# Editing a minibinder against superoxide dismutase

The target is superoxide dismutase from the Parcubacteria group.

Target sequence: MPLKAEGSLAKAAEEKYGEQGLIAHVKEVAGSRGIGWVVVYADPDAKTLHTVFVNDHELGQLAGLPIILALDVWEHAFMVDYVPAEKKNYVDAFFANLNWSVVEKRFDATI

Starting binder: SFYRNPGNAPFQLVVRQGRRIVRRYFRSRRELREALREADRIVEEWGDDGPVDVELLIMPRRR

Predicted structure:
């Protein structure tokens, strides 16, 4: 399911990241680093998002804020089906197959 | 410049834009929310001078 343009998640992302929105921002962060996770946390009290590159495989998934989206960019995750130069294609495929209703439900549950 | 890690804190949040670097050290996951909000204020203060990276560095767990 695609991201709802008028949903609370899309509005929060537009407020913080502008017209490019959440997807483009996460892709920028993923492209700037080679190994780790790109994690989107919800911040219910501030009614905002935090997109963070996390260098630790184990601890990044157990952070104290709710995680609504996690993109695995450890070398092994995208090299199974791709050469290293195809990282962009891997990231594009991740978003093409993402069920945004699940991500939105996680975000809505934290508000 | 290099900043000391006070009290050997296991977590470091790094905010970088080009040559601008700010590091925030903290000891527990409960502090992550406040650290991320500080990073947001820094990013807003720095303005639109290019891409900003926010990294969470976690020290390896000791057995």
């Amino acid at each position: 399911m695609p991201l709802k343009a008028e949903g609370s998640l899309a509005k929060a992302a537009e407020e913080k990241y502008g017209e490019q929105g959440l997807i483009a921002h996460v892709k920028e962060v993923a492209g700037s680093r080679g190994i780790g996770w790109v994690v989107v946390y919800a911040d219910p009290d501030a009614k905002t998002l935090h997109t963070v590159f996390v260098n630790d495989h184990e601890l990044g998934q157990l952070a104290g804020l709710p995680i609504i989206l996690a993109l695995d960019v450890w070398e092994h995750a995208f090299m199974v089906d791709y050469v290293p130069a195809e990282k962009k294609n891997y990231v594009d495929a991740f978003f093409a197959n993402l069920n945004w209703s699940v991500v939105e439900k996680r975000f809505d549950a934290t508000i | 410049s290099f900043y000391r890690n006070p009290g050997n804190a296991p977590f470091q949040l790094v905010v970088r834009q080009g040559r601008r670097i700010v590091r925030r050290y903290f000891r527990s996951r409960r502090e992550l929310r406040e650290a991320l909000r500080e990073a947001d204020r820094i990013v807003e203060e720095w303005g639109d001078d290019g891409p900003v990276d926010v990294e969470l560095l976690i020290m390896p767990r000791r057995r």

All structures and binding outcomes here are computed predictions, not laboratory measurements.

## 1. R29E+L36A

Q: In the starting binder, our first reference, helix residues R29 and L36 rest against target A63 and H50, respectively. What is the binding outcome of R29E+L36A?

A: Impaired binding is predicted. The candidate has no reliable docked position, and the effects of the two edits cannot be separated.

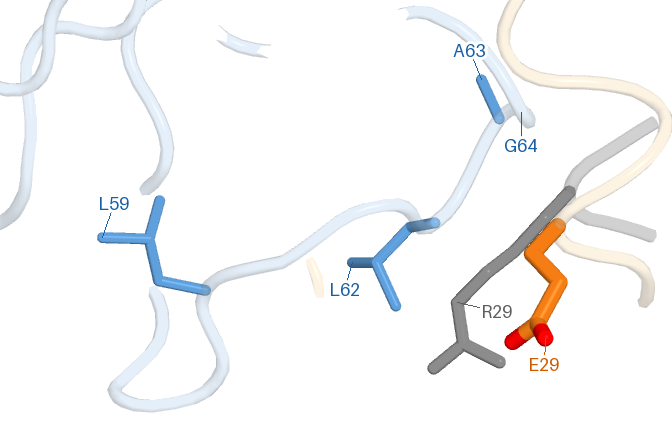
R29E near target L59, L62 and A63, with the old side chain gray, the new one orange and target residues blue. Throughout, dashed lines are the polar contacts of just the one model drawn; a bond that most other predictions lack is treated as absent in the text.

## 2. E55Y

Q: E55, on the binder's third strand, forms a salt bridge with target R33. Would E55Y be a gain or a loss?

A: A predicted loss, with no convincing bound arrangement. Tyrosine removes a charge pair that this reference may depend on.

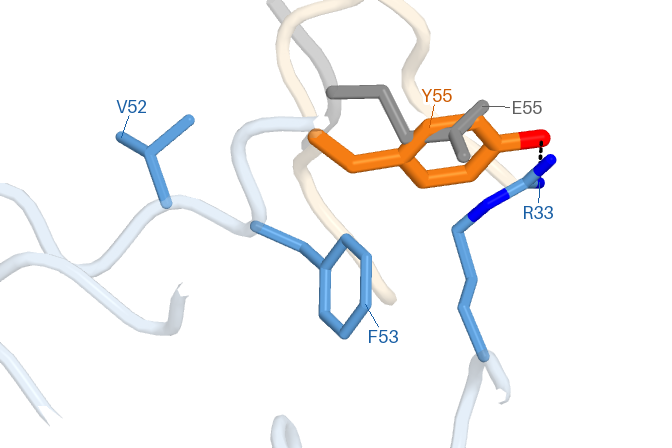
E55Y beside target R33, V52 and F53.

## 3. D40A

Q: Binder helix residue D40 makes a salt bridge with target K16 and a hydrogen bond to target H50. Would I regret ordering D40A?

A: Probably; modelled binding gets worse and placement is uncertain. Alanine can make neither polar link, which likely explains the drop.

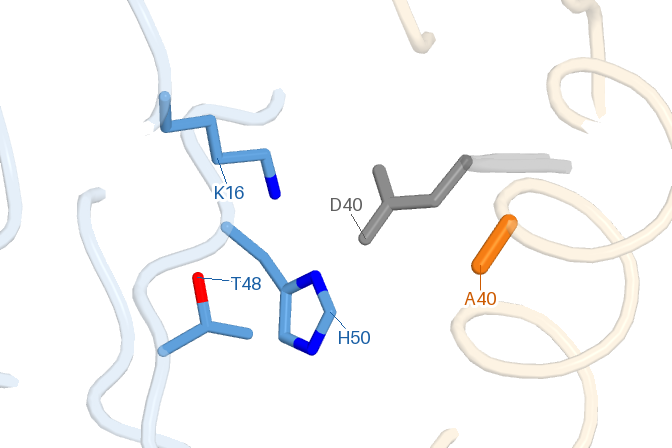
D40A with target K16, T48 and H50.

## 4. R33K

Q: The binder's own R33, in the helix, pairs with target D45 and leans on target L65. Is R33K bad news?

A: No, good news: predicted binding rises, and this becomes the reference. Lysine keeps the L65 contact but loses the salt bridge, so the contacts don't explain the gain.

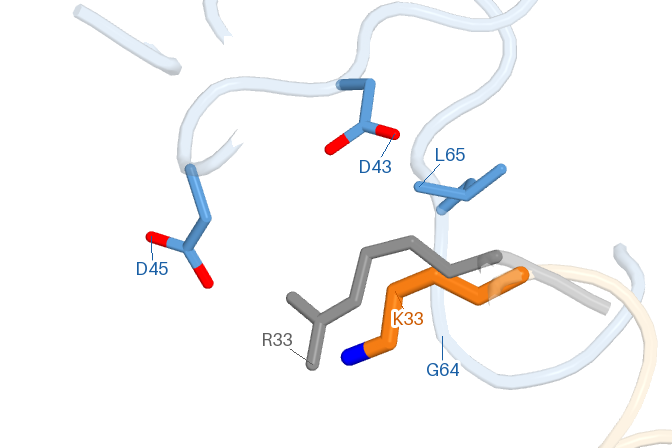
R33K near target D43, D45 and L65.

## 5. I58K

Q: I58, on the binder's third strand, lies against target D56. How does I58K affect the favourability of binding?

A: It is essentially unaffected in the model, so the reference stays. K58 touches target D56 and L59 and has a backbone hydrogen bond to target N55. Binder F11 and L56 also reach L59, without evident benefit.

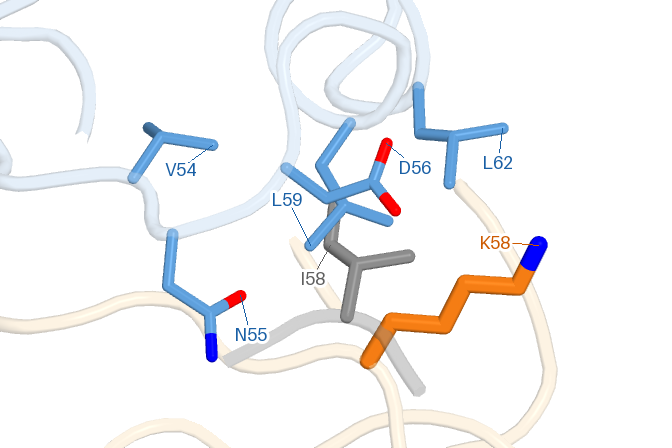
I58K alongside target N55, D56 and L59.

## 6. D53K

Q: On the same strand, binder D53 forms a salt bridge with target R33. Does D53K help or harm?

A: It helps greatly, by prediction, and is carried forward. K53 nestles against target S32 and F53, hydrogen bonding to S32 and the backbone of target R33. Binder E55 loses its own bridge to R33, and binder V54 loses contact with target V52. Lysine's long chain and hydrogen-bonding tip may suit this loop better than the charge pairs do.

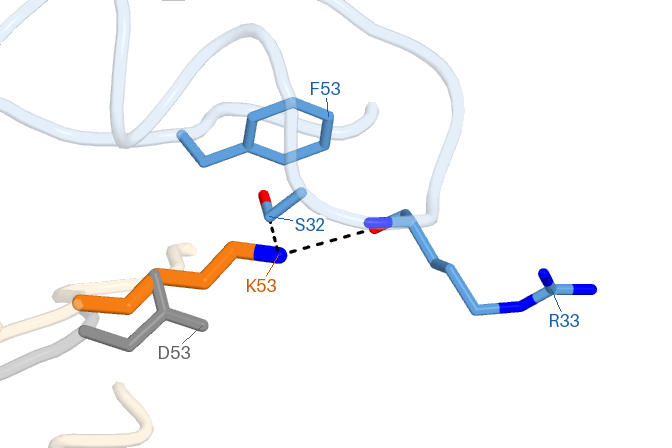
D53K with target S32, R33 and F53.

## 7. R37E

Q: Binder helix residue R37 forms a salt bridge with target D43 and touches target A46. How would you characterise R37E?

A: Predicted binding is about unchanged, and the edit is dropped. E37 touches both residues, placing like charges together at D43. Binder K33 gains a salt bridge to target D45, which may compensate.

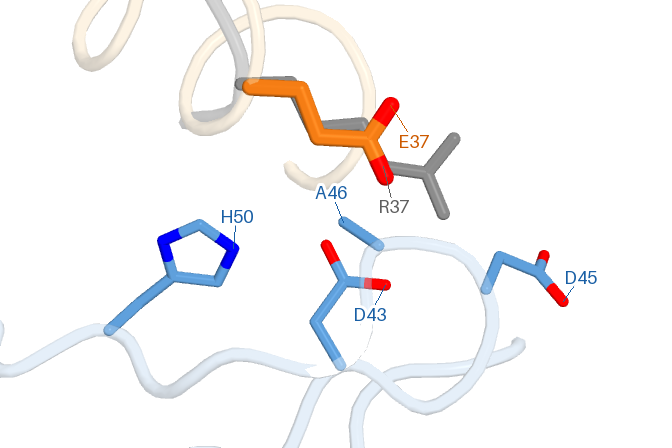
R37E near target D43, D45 and A46.

## 8. R29E

Q: Binder R29 now sits against target L62. Is R29E alone a gain or a loss?

A: Neither, in the model, and the reference stands. Glutamate keeps the same contact. This points to L36A as the problem in candidate 1, though the reference has changed since then.

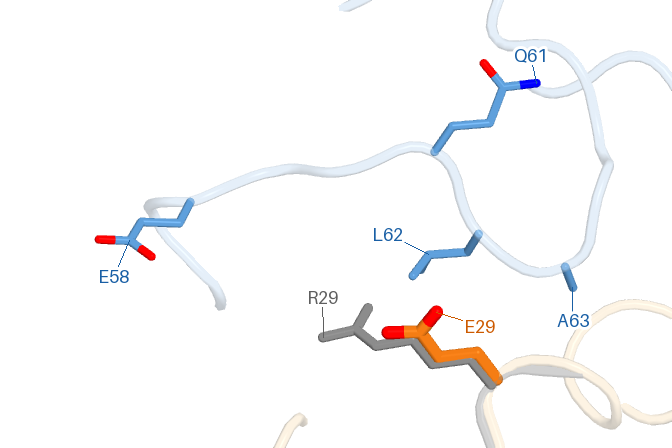
R29E beside target Q61, L62 and A63.

## 9. L57Y

Q: Binder strand residue L57 contacts target N55. Is L57Y an order I'd regret?

A: Not really; computed binding is about level, and L57 stays. Tyrosine reaches target F53 as well as N55, but the broader contact seems to add little.

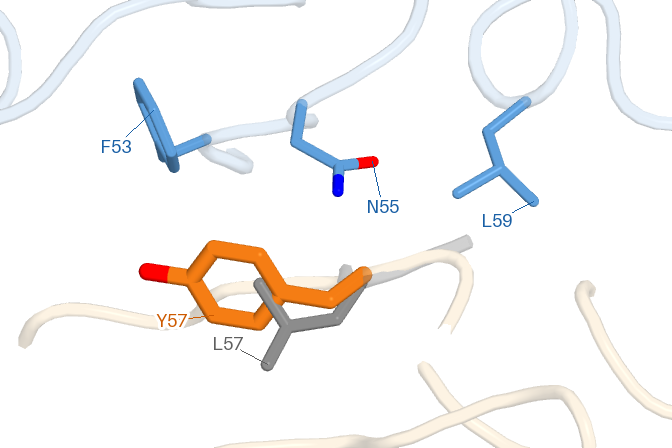
L57Y with target F53, N55 and L59.

## 10. E55K+I58K

Q: Binder E55 rests on target F53, while binder I58 touches target D56 and has a backbone hydrogen bond to target N55. Is E55K+I58K bad news?

A: No, predicted binding improves, and both edits join the reference. The lysines keep those contacts. Binder F11 and L32 gain target L59 and binder V54 regains target V52, while binder L56 loses a backbone bond to N55. Positive charge near D56 might help, but I58K alone is neutral in candidate 5, so neither edit can claim the credit.

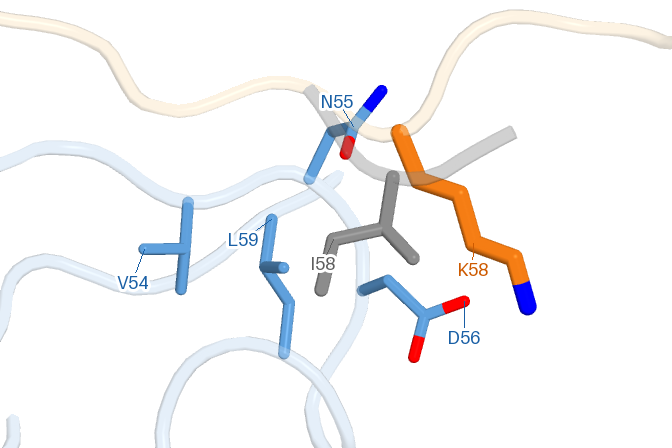
I58K near target N55, D56 and L59.

## 11. F11Y

Q: F11, on the binder's first strand, meets target L59. What does F11Y do to the favourability of binding?

A: It is expected to stay about the same, so F11 remains. Tyrosine also meets L59, suggesting that the shared ring makes the contact and the hydroxyl adds little.

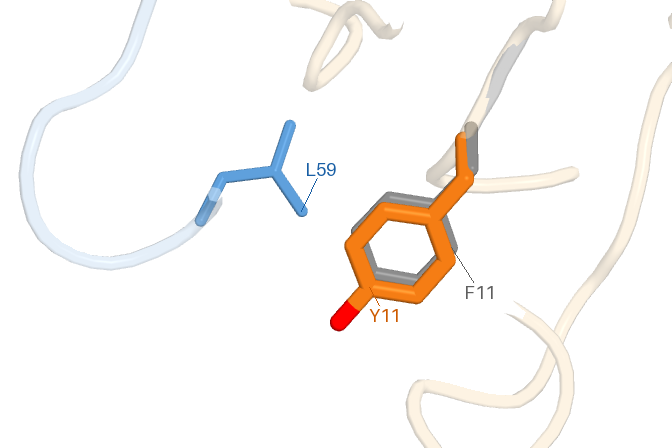
F11Y beside target L59.

## 12. P10E+F11Y

Q: Binder loop residue P10 has no lasting target contact, and its neighbour F11 touches target L59. Does P10E+F11Y help or harm?

A: Neither, really, by prediction, and the pair is set aside. Y11 keeps L59, while E10 finds no steady partner, which may be why its charge matters little.

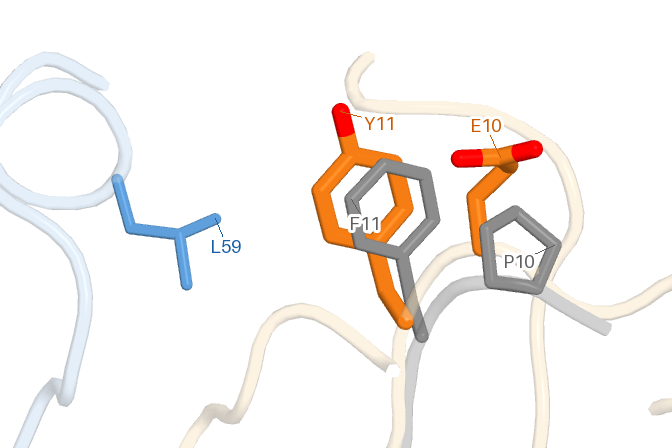
P10E+F11Y with target L59.

## 13. L36Q

Q: Binder helix residue L36 sits among target Y41, H50 and V52. What is the outcome of L36Q?

A: Severely impaired binding is predicted, with no dependable docking. Glutamine's polar amide is probably a poor match for this largely nonpolar patch.

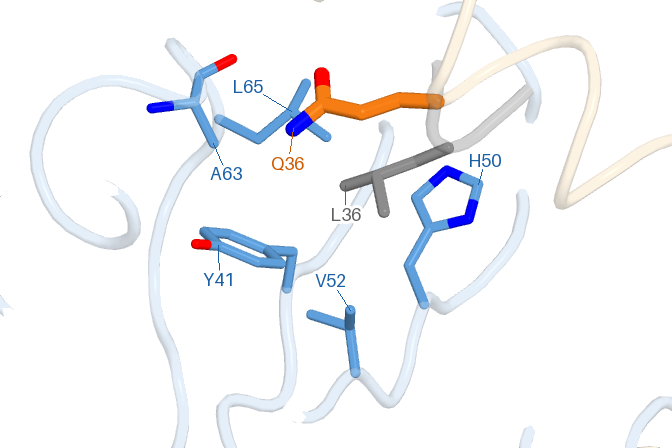
L36Q laid onto the reference's pose, near target Y41, H50 and V52.

## 14. K33E+L56F

Q: Binder K33 touches target L65 and shares a backbone hydrogen bond with target A63. Binder L56 touches target V52 and pairs backbones with target F53. Is K33E+L56F a gain or a loss?

A: A large predicted loss, leaving no trustworthy complex. Glutamate might be repelled by target D43 and D45, or phenylalanine might crowd the paired strands; this candidate cannot tell us which.

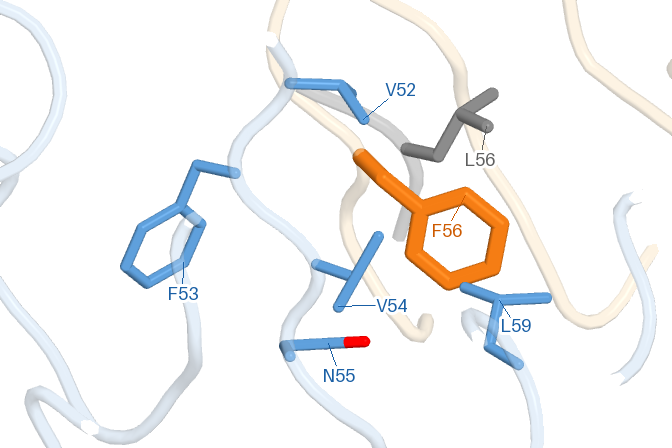
L56F laid onto the reference's pose, near target V52, F53 and V54.

## 15. R29S+K55E

Q: Binder R29 only grazes target L62, and binder K55 lies on target F53. Would I regret R29S+K55E?

A: Not really; modelled binding is similar, and the reference holds. S29 brushes target L62, A63 and G64, while E55 keeps F53. Position 55 appears to accept either charge, although R29S could mask an effect.

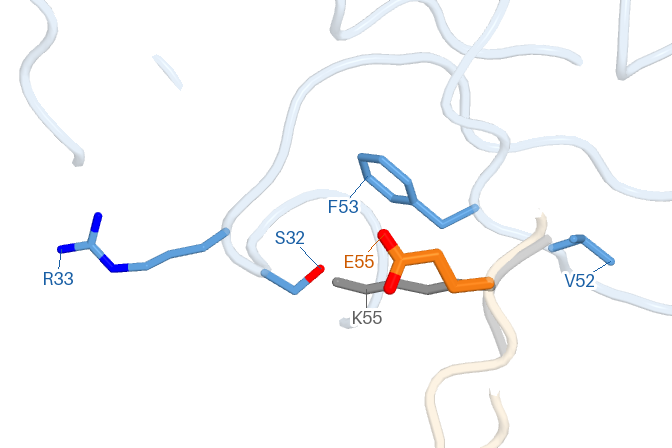
K55E near target S32, R33 and F53.

## 16. F11W+L57H

Q: Binder F11 and L57 contact target L59 and N55, respectively. Is F11W+L57H bad news?

A: Yes, predicted binding suffers. H57 keeps N55, but W11 leaves L59 and only skims target D56. Binder L32, L36 and L56 also lose some nonpolar contacts. The bulkier tryptophan may disturb the fit, though neither edit is tested alone.

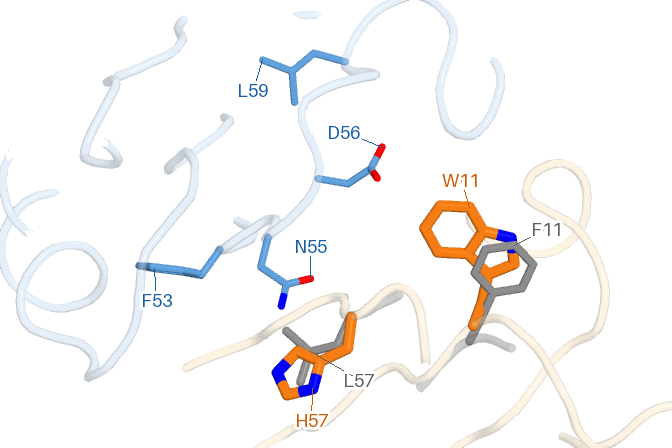
F11W+L57H with target N55, D56 and L59.

## 17. L36V

Q: Binder L36 spans target Y41, H50 and V52. How does L36V affect the favourability of binding?

A: It falls sharply in the model. The binder shifts position, and V36 makes no consistent contact. Being nonpolar is apparently not enough: valine is shorter than leucine and less suited to a helix.

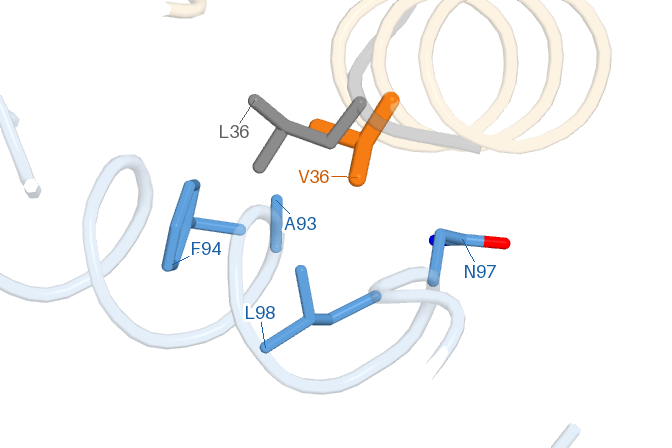
L36V, with the reference binder laid onto the candidate's pose, near target A93, F94, N97 and L98.

## What this target wants

Candidate 10 is the best overall. It carries R33K+D53K+E55K+I58K, has a confidently modelled interface and is predicted to bind far better than the start.

Final binder: SFYRNPGNAPFQLVVRQGRRIVRRYFRSRRELKEALREADRIVEEWGDDGPVKVKLLKMPRRR

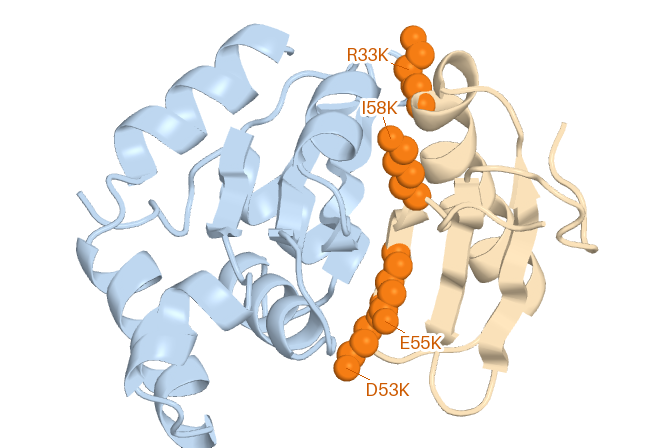
The final complex, with the target pale blue, the binder pale orange and side chains that differ from the start as orange spheres.

The predictions favour a binder that holds on with a helix and a strand. On the helix, they favour leucine at 36 against target Y41, H50 and V52, aspartate at 40 facing target K16, and lysine over arginine at 33. Binder L32 and F11 add nonpolar contact around target L59.

On the strand, binder V54 and L56 pair backbones with target F53 and cover target V52. Lysine at binder position 53, which ends up against target E28, gives the largest predicted gain. Lysines at 55 and 58 are favoured as a pair, though neither is shown to be essential. Binder positions 29, 37 and 57 tolerate some change.

The predictions argue against shortening L36 or making it polar, and against K33E+L56F and F11W+L57H. In the starting binder, they also disfavour D40A and E55Y. Salt bridges are worth judging individually, since two of the predicted improvements come while giving them up.